Designing a nanobody against ZapA

A phenylalanine stands out on a helical face of the cell division protein ZapA from Massilia sp. Root418, its ring set among glutamates, arginines and aliphatic side chains. This face is the target for a nanobody, whose three binding loops are called CDR1, CDR2 and CDR3. All structures and binding outcomes here are computed predictions, and none comes from an experiment.

The target sequence is: MQEEIVMLDLNPSFTYDDVTRSLNEHIEFTASLVRDYRTQGKPGEARLLANSLSGAFALWERITRGQQRKDDALRLEQAIGRLQAEATPG

The starting nanobody is: DVQLVESGGGVVQPGGSLRLSCVASGYTFSSSPLGWYRQAPGKEREKVAHIAASPYTNYADSAKGRFTISRDESKNTVYLQMNSLRPEDTAAYYCRAESYVLEIDYWGQGTLVTVSS

This is the structural model for those sequences.
Amino acid sequence: MQEEIVMLDLNPSFTYDDVTRSLNEHIEFTASLVRDYRTQGKPGEARLLANSLSGAFALWERITRGQQRKDDALRLEQAIGRLQAEATPG
Amino acid sequence: DVQLVESGGGVVQPGGSLRLSCVASGYTFSSSPLGWYRQAPGKEREKVAHIAASPYTNYADSAKGRFTISRDESKNTVYLQMNSLRPEDTAAYYCRAESYVLEIDYWGQGTLVTVSS
């Protein structure tokens, strides 16, 4: 049957791995859009999207406070930094 | 040792359909972005379709409404269903496994699609 999930799904569980995976997926999706905008000659839009990831990372840090694995934080922050640098005209 | 193997290319008349497949070995598609790219003679390689680890898909404008990307995790395979094919779709089509977070970028060998009357 159906996966029409209402806005308030039944008591969803959020683990550290769940939220970290969500940020990872958002970075990957954003990277594909940044590259699309650059190919279309829209560097301002690319830069805006890439810069929005700083807020996503800040939210991840707040949600995972007290549970963070330093390797994950470094890896995710570095990936965001690389994408932001790629989105900057050079 | 990651390998991506495309298949399903061939010669088809305008308006026809083809389904491309990309089978991975040494790499699991379940959470990683996957894309199809194409390169026509004398042109730059361009993205055609992309599927992220979530259900989001993204298509080039030239592919929207005609092409569908999907994956079958049990077969470690990604597909590109191409309908209403046009001569300008003639190109070598490549599967790409790319992850910014994992710093992975692998390409398949390509499969040729020719659309001619």

Residues are numbered sequentially along each chain, not by an antibody scheme. Each candidate is made from the best design so far, called the template, and compared with it.

What does Val101Met do in CDR3, given a starting nanobody that cannot be placed reliably on the target? The candidate ranks better and becomes the template. Met101 lies against target Asn24, Ile27, Glu28 and Ala79, and its backbone hydrogen-bonds to Glu28. The longer, flexible side chain probably reaches a patch between the helices that valine cannot fill.

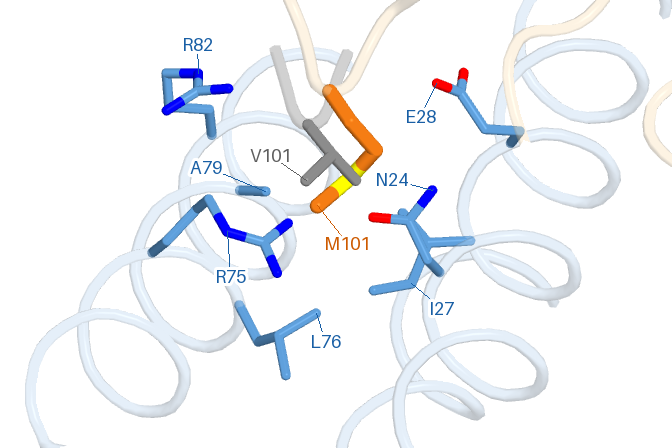
Val101Met, with the old side chain gray, the new one orange, and target residues including Asn24, Ile27, Glu28 and Ala79 blue. Throughout, dashed lines are the polar contacts of just the one model drawn; a bond that most other predictions lack is treated as absent in the text.

What about Thr57Ile/Tyr100Phe, where the threonine has no stable contact and the tyrosine touches target Ile27, Ala31, Arg35, Ala79, Arg82 and Leu83? Predicted binding is improved, and both mutations are kept. Ile57 finds no lasting partner either. Phe100 retains most of the ring's contacts and adds a backbone hydrogen bond to target Arg82, making it the likelier contributor, although this pair does not isolate it.

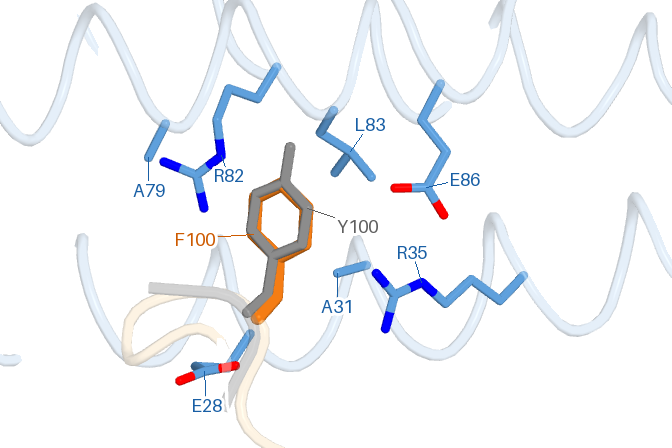
Tyr100Phe among target Ala31, Arg35, Ala79, Arg82 and Leu83.

How does Tyr56Arg/Phe100Tyr/Met101Val fare, changing a ring on target Phe29 and the two residues beside target Ile27 and Ala79? It ranks far worse, and the template stays. No reliable pose emerges. The candidate restores the starting CDR3 and puts a charge where an aromatic contact was, and either change could be responsible.

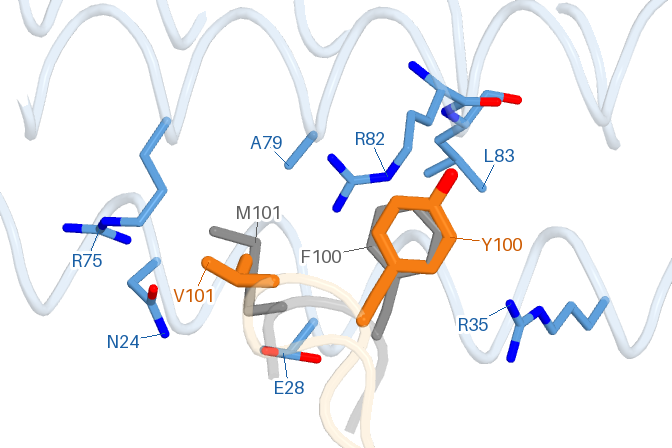
Phe100Tyr/Met101Val with target Asn24, Glu28, Arg35, Ala79 and Leu83.

Does Leu102Glu matter, at a leucine that only grazes target Glu28? Predicted binding is essentially unchanged, so leucine remains. The glutamate grazes the same residue, probably too loosely for the like charges to cost much.

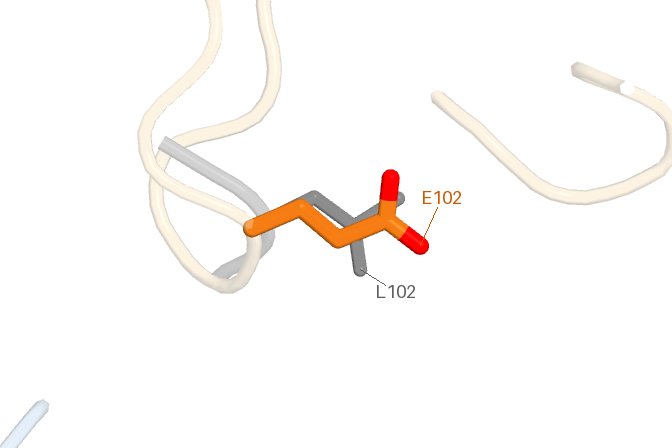
Leu102Glu, with no target residue near enough to draw.

What follows from Tyr56Ser, which removes the CDR2 ring resting on target Phe29? This candidate ranks worse and is dropped. Ser56 holds no stable contact, and salt bridges from binder Lys47 to target Asp36 and from binder Glu98 to target Arg35 disappear. Nonpolar bulk here may help steady the whole pose.

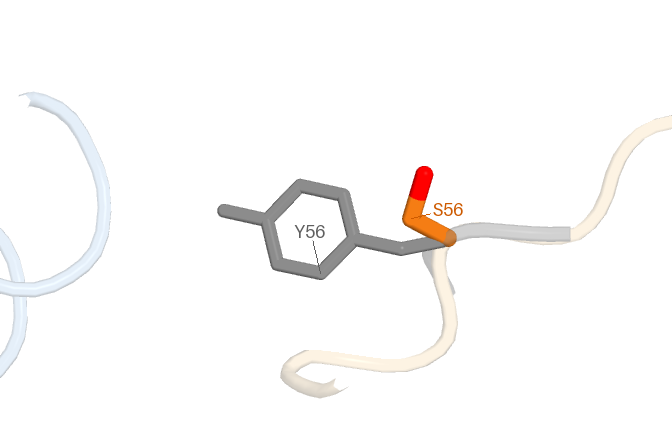
Tyr56Ser, with the old binder laid onto the new pose and no target residue close enough to show.

And Ser99Asn/Phe100Tyr, where the serine hydrogen-bonds to target Glu28 and the phenylalanine lies against target Ala31, Ala79 and Leu83? Predicted binding is greatly reduced, and neither mutation is taken up. The nanobody has no dependable placement. Tyr100 allows a pose in an earlier template, so the combination may be what unsettles this loop.

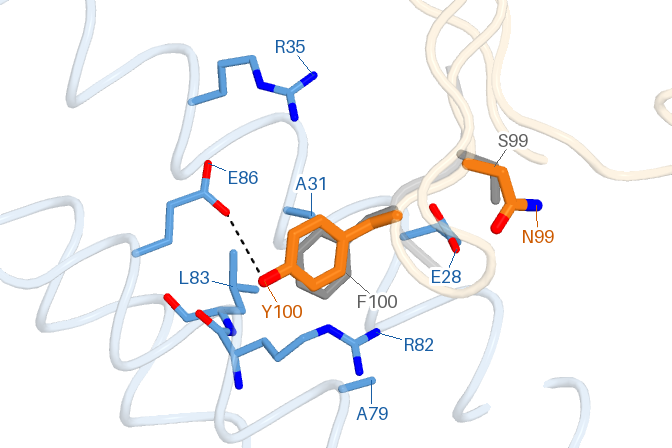
Ser99Asn/Phe100Tyr near target Glu28, Ala31, Arg35 and Leu83.

What happens with Pro33Val/His50Val/Ser99Asn, when the proline rests on target Glu28, the histidine brushes target Ser32 and the serine bonds to that same Glu28? The candidate ranks better and is the new template. Val33 touches target Glu28 and Ser32, Val50 skims target Phe29, Ser32 and Leu33, and Asn99 only brushes Glu28. Binder Ala52 gains contact with target Phe29, and binder Ser54 a hydrogen bond to target Glu25. The valines may let CDR2 settle against the helix, but no single mutation can be credited.

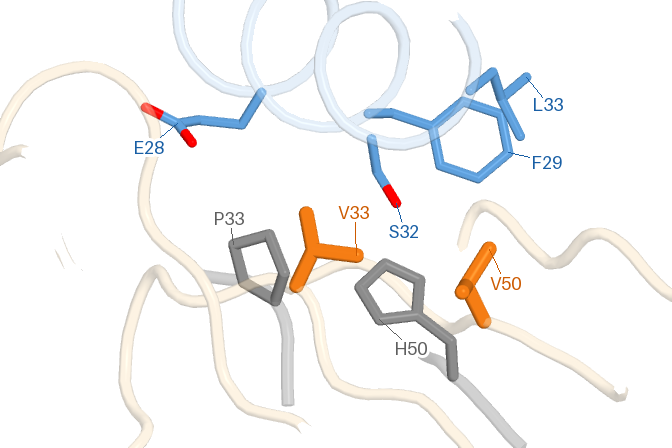
Pro33Val/His50Val facing target Glu28, Phe29, Ser32 and Leu33.

What does Phe100Tyr do alone, at a ring surrounded by target Ala31, Arg35, Ala79, Arg82 and Leu83? Predicted binding is reduced, so phenylalanine stays. Tyr100 hydrogen-bonds to the backbone of target Leu83 but loses Ala79 and Arg82, and the bond from binder Ser54 to target Glu25 goes too. Accommodating the hydroxyl seems to shift the ring at a cost the new bond does not repay.

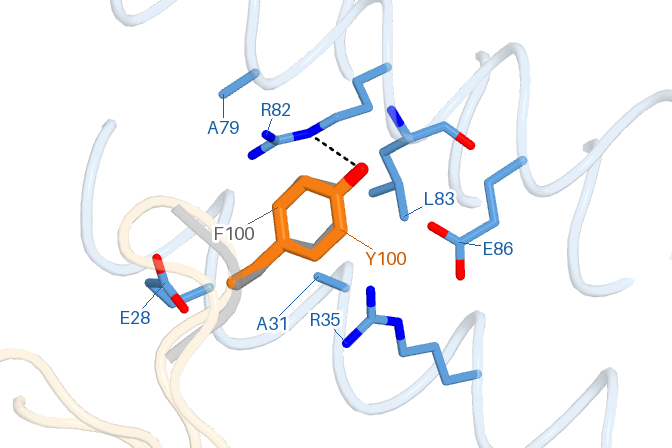
Phe100Tyr beside target Ala31, Arg35, Ala79, Arg82 and Leu83.

How about Val50His/Ala53Thr/Phe100Tyr, which alters that ring along with a valine skimming target Ser32 and an alanine against target Glu25? It ranks far worse and is set aside. His50 hydrogen-bonds to target Ser32, Thr53 to target Glu25, and Tyr100 to target Glu86 and the Leu83 backbone. Polar groups must shed water to form such bonds, which may be why they bring no net benefit.

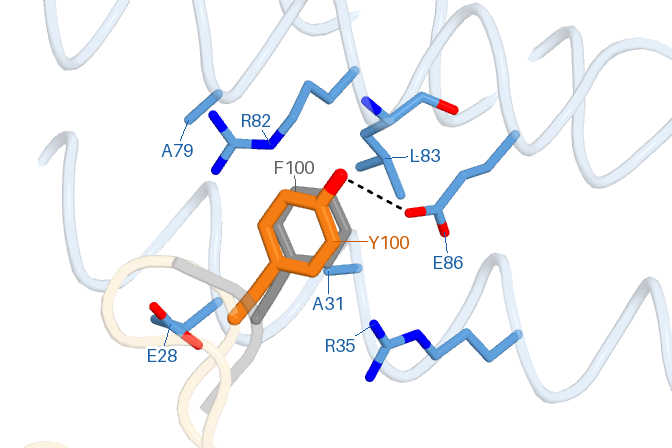
Phe100Tyr with target Arg35, Arg82, Leu83 and Glu86.

Where does Asn58Tyr lead, replacing a CDR2 residue that spans target Phe29 and Leu33? Predicted binding is sharply reduced, and the template is retained. Tyr58 keeps only Leu33, while binder Tyr56 gains a hydrogen bond to target His26. The large ring probably cannot fit beside Phe29 as asparagine does.

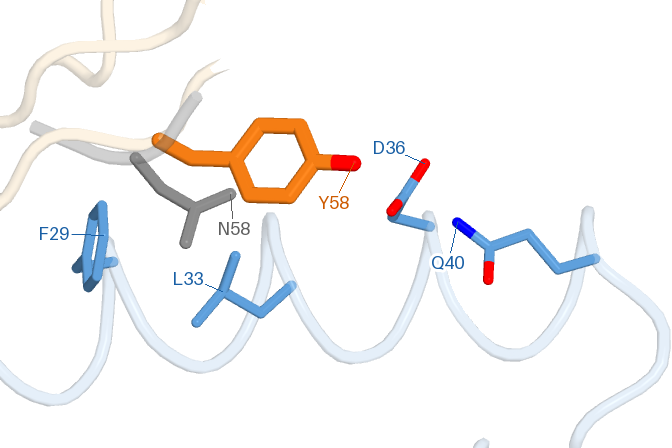
Asn58Tyr near target Phe29, Leu33, Asp36 and Gln40.

What comes of Ala52Leu, enlarging a side chain that sits on target Phe29? The candidate ranks about the same, so alanine stays. Leu52 reaches target Glu25 as well as Phe29, and binder Tyr56 bonds to target His26, but binder Ser54 loses its bond to Glu25. The gains and the loss appear to cancel.

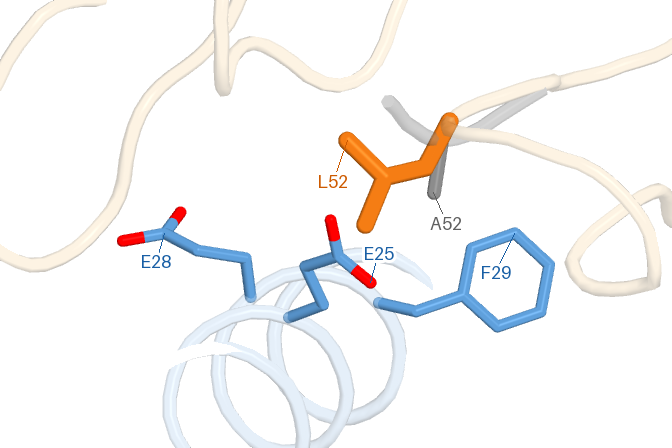
Ala52Leu beside target Glu25, Glu28 and Phe29.

Does Ser31Gly make a difference in CDR1, where the serine hardly meets target Glu28? Predicted binding is about unchanged, and the mutation is not kept. Glycine makes the same faint contact, suggesting a peripheral position. Binder Ser54 again loses its bond to target Glu25, with no evident penalty.

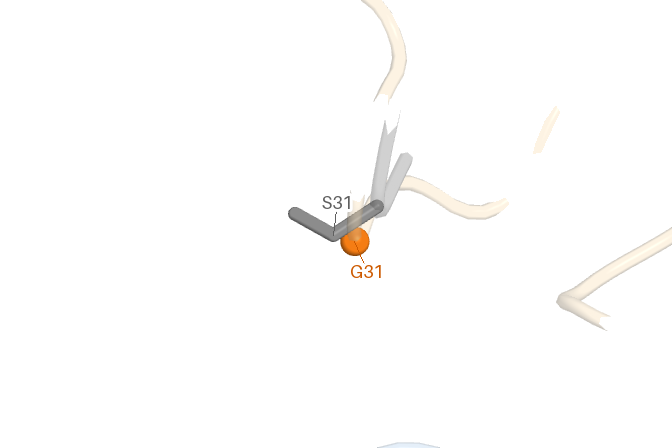
Ser31Gly, with no target residue within drawing range.

What is the effect of Ser31Met/Phe100Leu, changing that same serine and the ring between target Ala31 and Leu83? The candidate ranks far worse and is discarded. It has no trustworthy pose. Loss of the broad aromatic surface is the likelier cause, though a bulky methionine at binder position 31 could contribute.

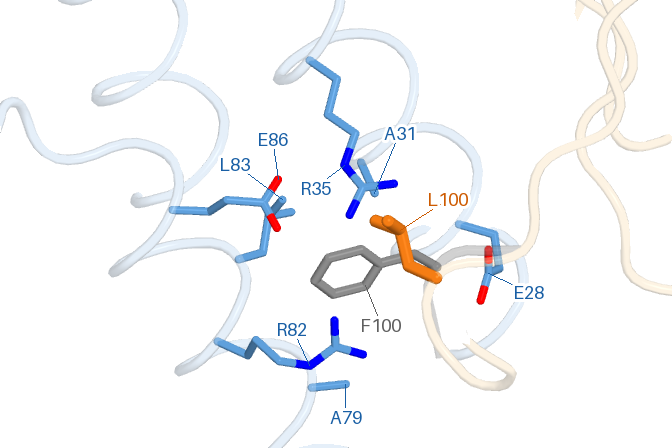
Phe100Leu laid onto the earlier design's pose, with target Ala31, Arg35, Arg82 and Leu83.

And Asn58Val/Phe100Leu, which pairs that ring substitution with a change to the asparagine on target Phe29 and Leu33? Predicted binding is again greatly reduced, leaving the template in place. No convincing pose is found. Leu100 is common to both candidates, which adds to the suspicion without isolating it.

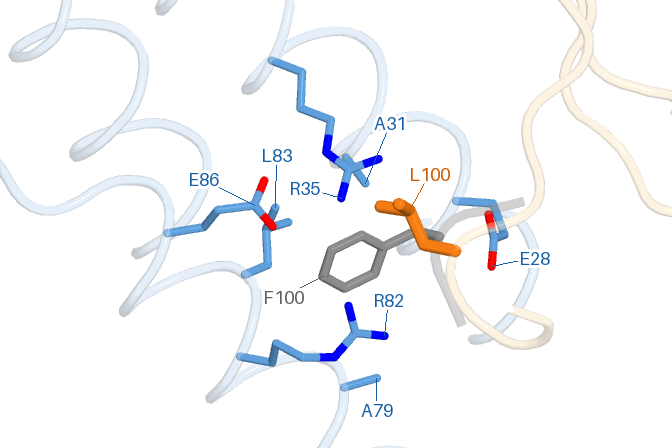
Phe100Leu overlaid on the earlier design's pose, near target Glu28, Ala31, Ala79 and Leu83.

How does Asn58Leu compare, putting a nonpolar side chain of similar size where asparagine meets target Phe29 and Leu33? It ranks worse, so asparagine remains. Leu58 only grazes those two residues, although binder Tyr37 and Arg96 gain a hydrogen bond and a salt bridge, respectively, with target Asp36. Asparagine's flat, polar amide may fit here better than a branched hydrocarbon, despite the nonpolar neighbors.

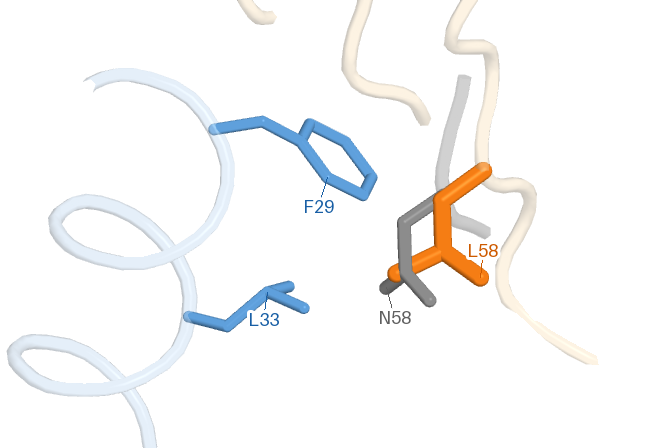
Asn58Leu next to target Phe29 and Leu33.

What about Ile57Val/Phe100Asp, at an isoleucine brushing target Phe29 and the ring flanked by target Arg35 and Arg82? This pair ranks far worse and is not adopted. The nanobody cannot be placed with confidence. Aspartate might seem a match for the arginines, but it probably cannot replace a ring that also covers target Ala31, Ala79 and Leu83. The valine's share is unknown.

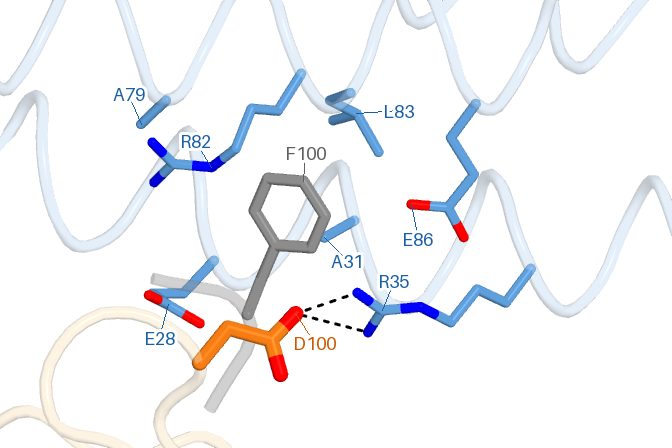
Phe100Asp among target Ala31, Arg35, Arg82, Leu83 and Glu86.

What results from Val50His/Ala52Leu/Phe100Tyr, changing two residues beside target Phe29 and the ring on target Leu83? Predicted binding is reduced, and the template holds. His50 hydrogen-bonds to target Ser32, Leu52 touches target Glu25 and Phe29, and Tyr100 bonds to the Leu83 backbone but lacks the backbone bond to target Arg82. The decline resembles that of Phe100Tyr alone, so tyrosine could account for it.

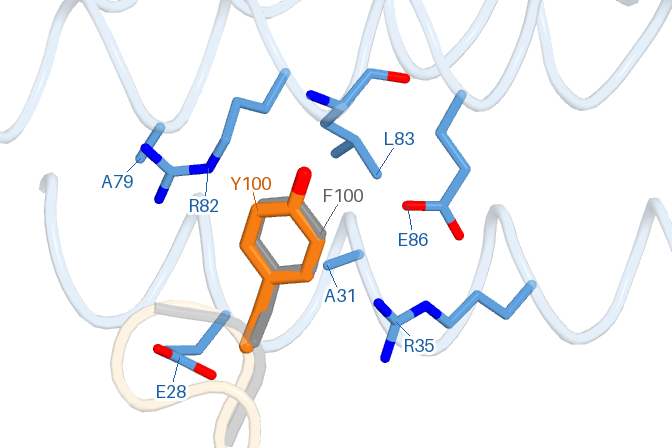
Phe100Tyr amid target Ala31, Arg35, Ala79, Arg82 and Leu83.

How does Tyr56Leu/Glu103Gly turn out, when the tyrosine lies on target His26 and Phe29 and the glutamate just reaches target Arg82? It ranks better, and both mutations enter the template. Leu56 keeps the Phe29 contact, Gly103 has no stable partner, and binder Phe100 loses its backbone bond to Arg82. Leucine seems to supply enough nonpolar bulk, but the contacts do not explain the gain.

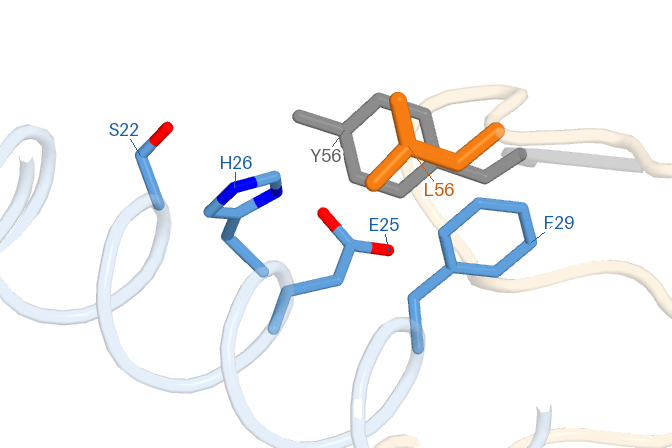
Tyr56Leu with target Ser22, Glu25, His26 and Phe29.

What does Leu56Tyr/Met101Val/Leu102Thr do, with the first leucine on target Phe29, the methionine on target Asn24, Ile27 and Ala79, and the second leucine free of lasting contact? Predicted binding is strongly reduced, and the template stands. Tyr56 still meets Phe29 and Thr102 has no steady partner, while Val101 keeps only the backbone bond to target Glu28. Losing methionine's packing is the likeliest cause, though the other mutations may share in it.

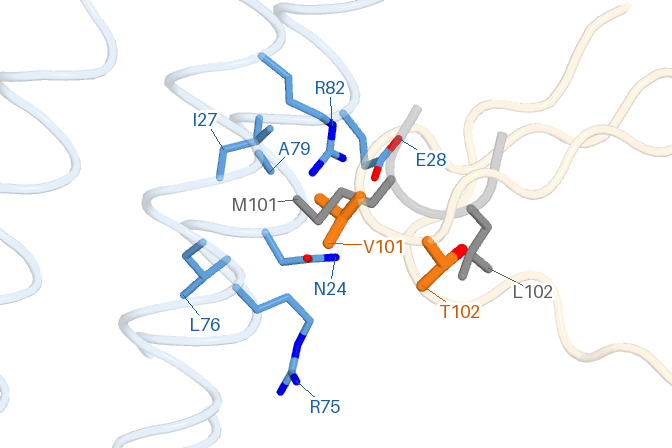
Met101Val/Leu102Thr near target Asn24, Ile27, Glu28 and Ala79.

The best design overall carries Pro33Val/His50Val/Tyr56Leu/Thr57Ile/Ser99Asn/Tyr100Phe/Val101Met/Glu103Gly. It ranks far better than the start, and its interface is predicted with confidence.

Its sequence is: DVQLVESGGGVVQPGGSLRLSCVASGYTFSSSVLGWYRQAPGKEREKVAVIAASPLINYADSAKGRFTISRDESKNTVYLQMNSLRPEDTAAYYCRAENFMLGIDYWGQGTLVTVSS

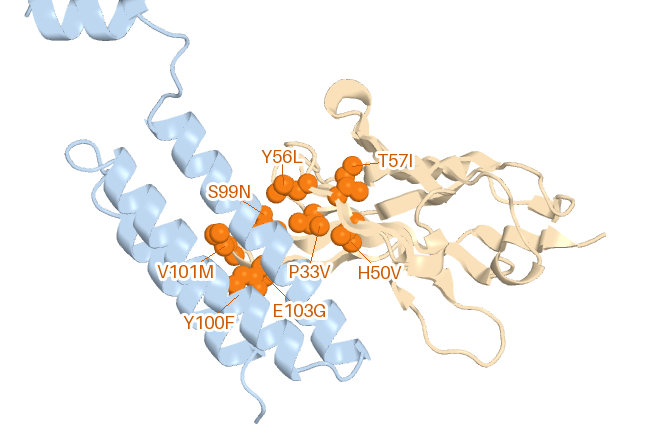
The whole final complex, with the target pale blue, the binder pale orange and side chains that differ from the start as orange spheres.

What, then, does this target want from a binder? The predictions favor two adjacent nonpolar anchors in CDR3. Position 100 is best served by phenylalanine, against target Ala31, Arg35, Arg82 and Leu83, and position 101 by a long, flexible methionine, against target Asn24, Ile27 and Ala79. Both backbones hydrogen-bond to target Glu28.

Around target Phe29, the predictions favor nonpolar bulk at binder position 56, asparagine at 58, and either alanine or leucine at 52. Valines at 33 and 50 are supported only as a group with Asn99. Polar contacts complete the interface, from binder Ala53 and Ser54 to target Glu25, from binder Glu98 to target Ser32, and from framework Lys47 to target Asp36.

The predictions argue against tyrosine at binder position 100, and probably leucine or aspartate there too, as well as valine at 101, serine at 56, and tyrosine or leucine at 58. They favor preserving the fit of the nonpolar anchors over adding hydrogen bonds around them.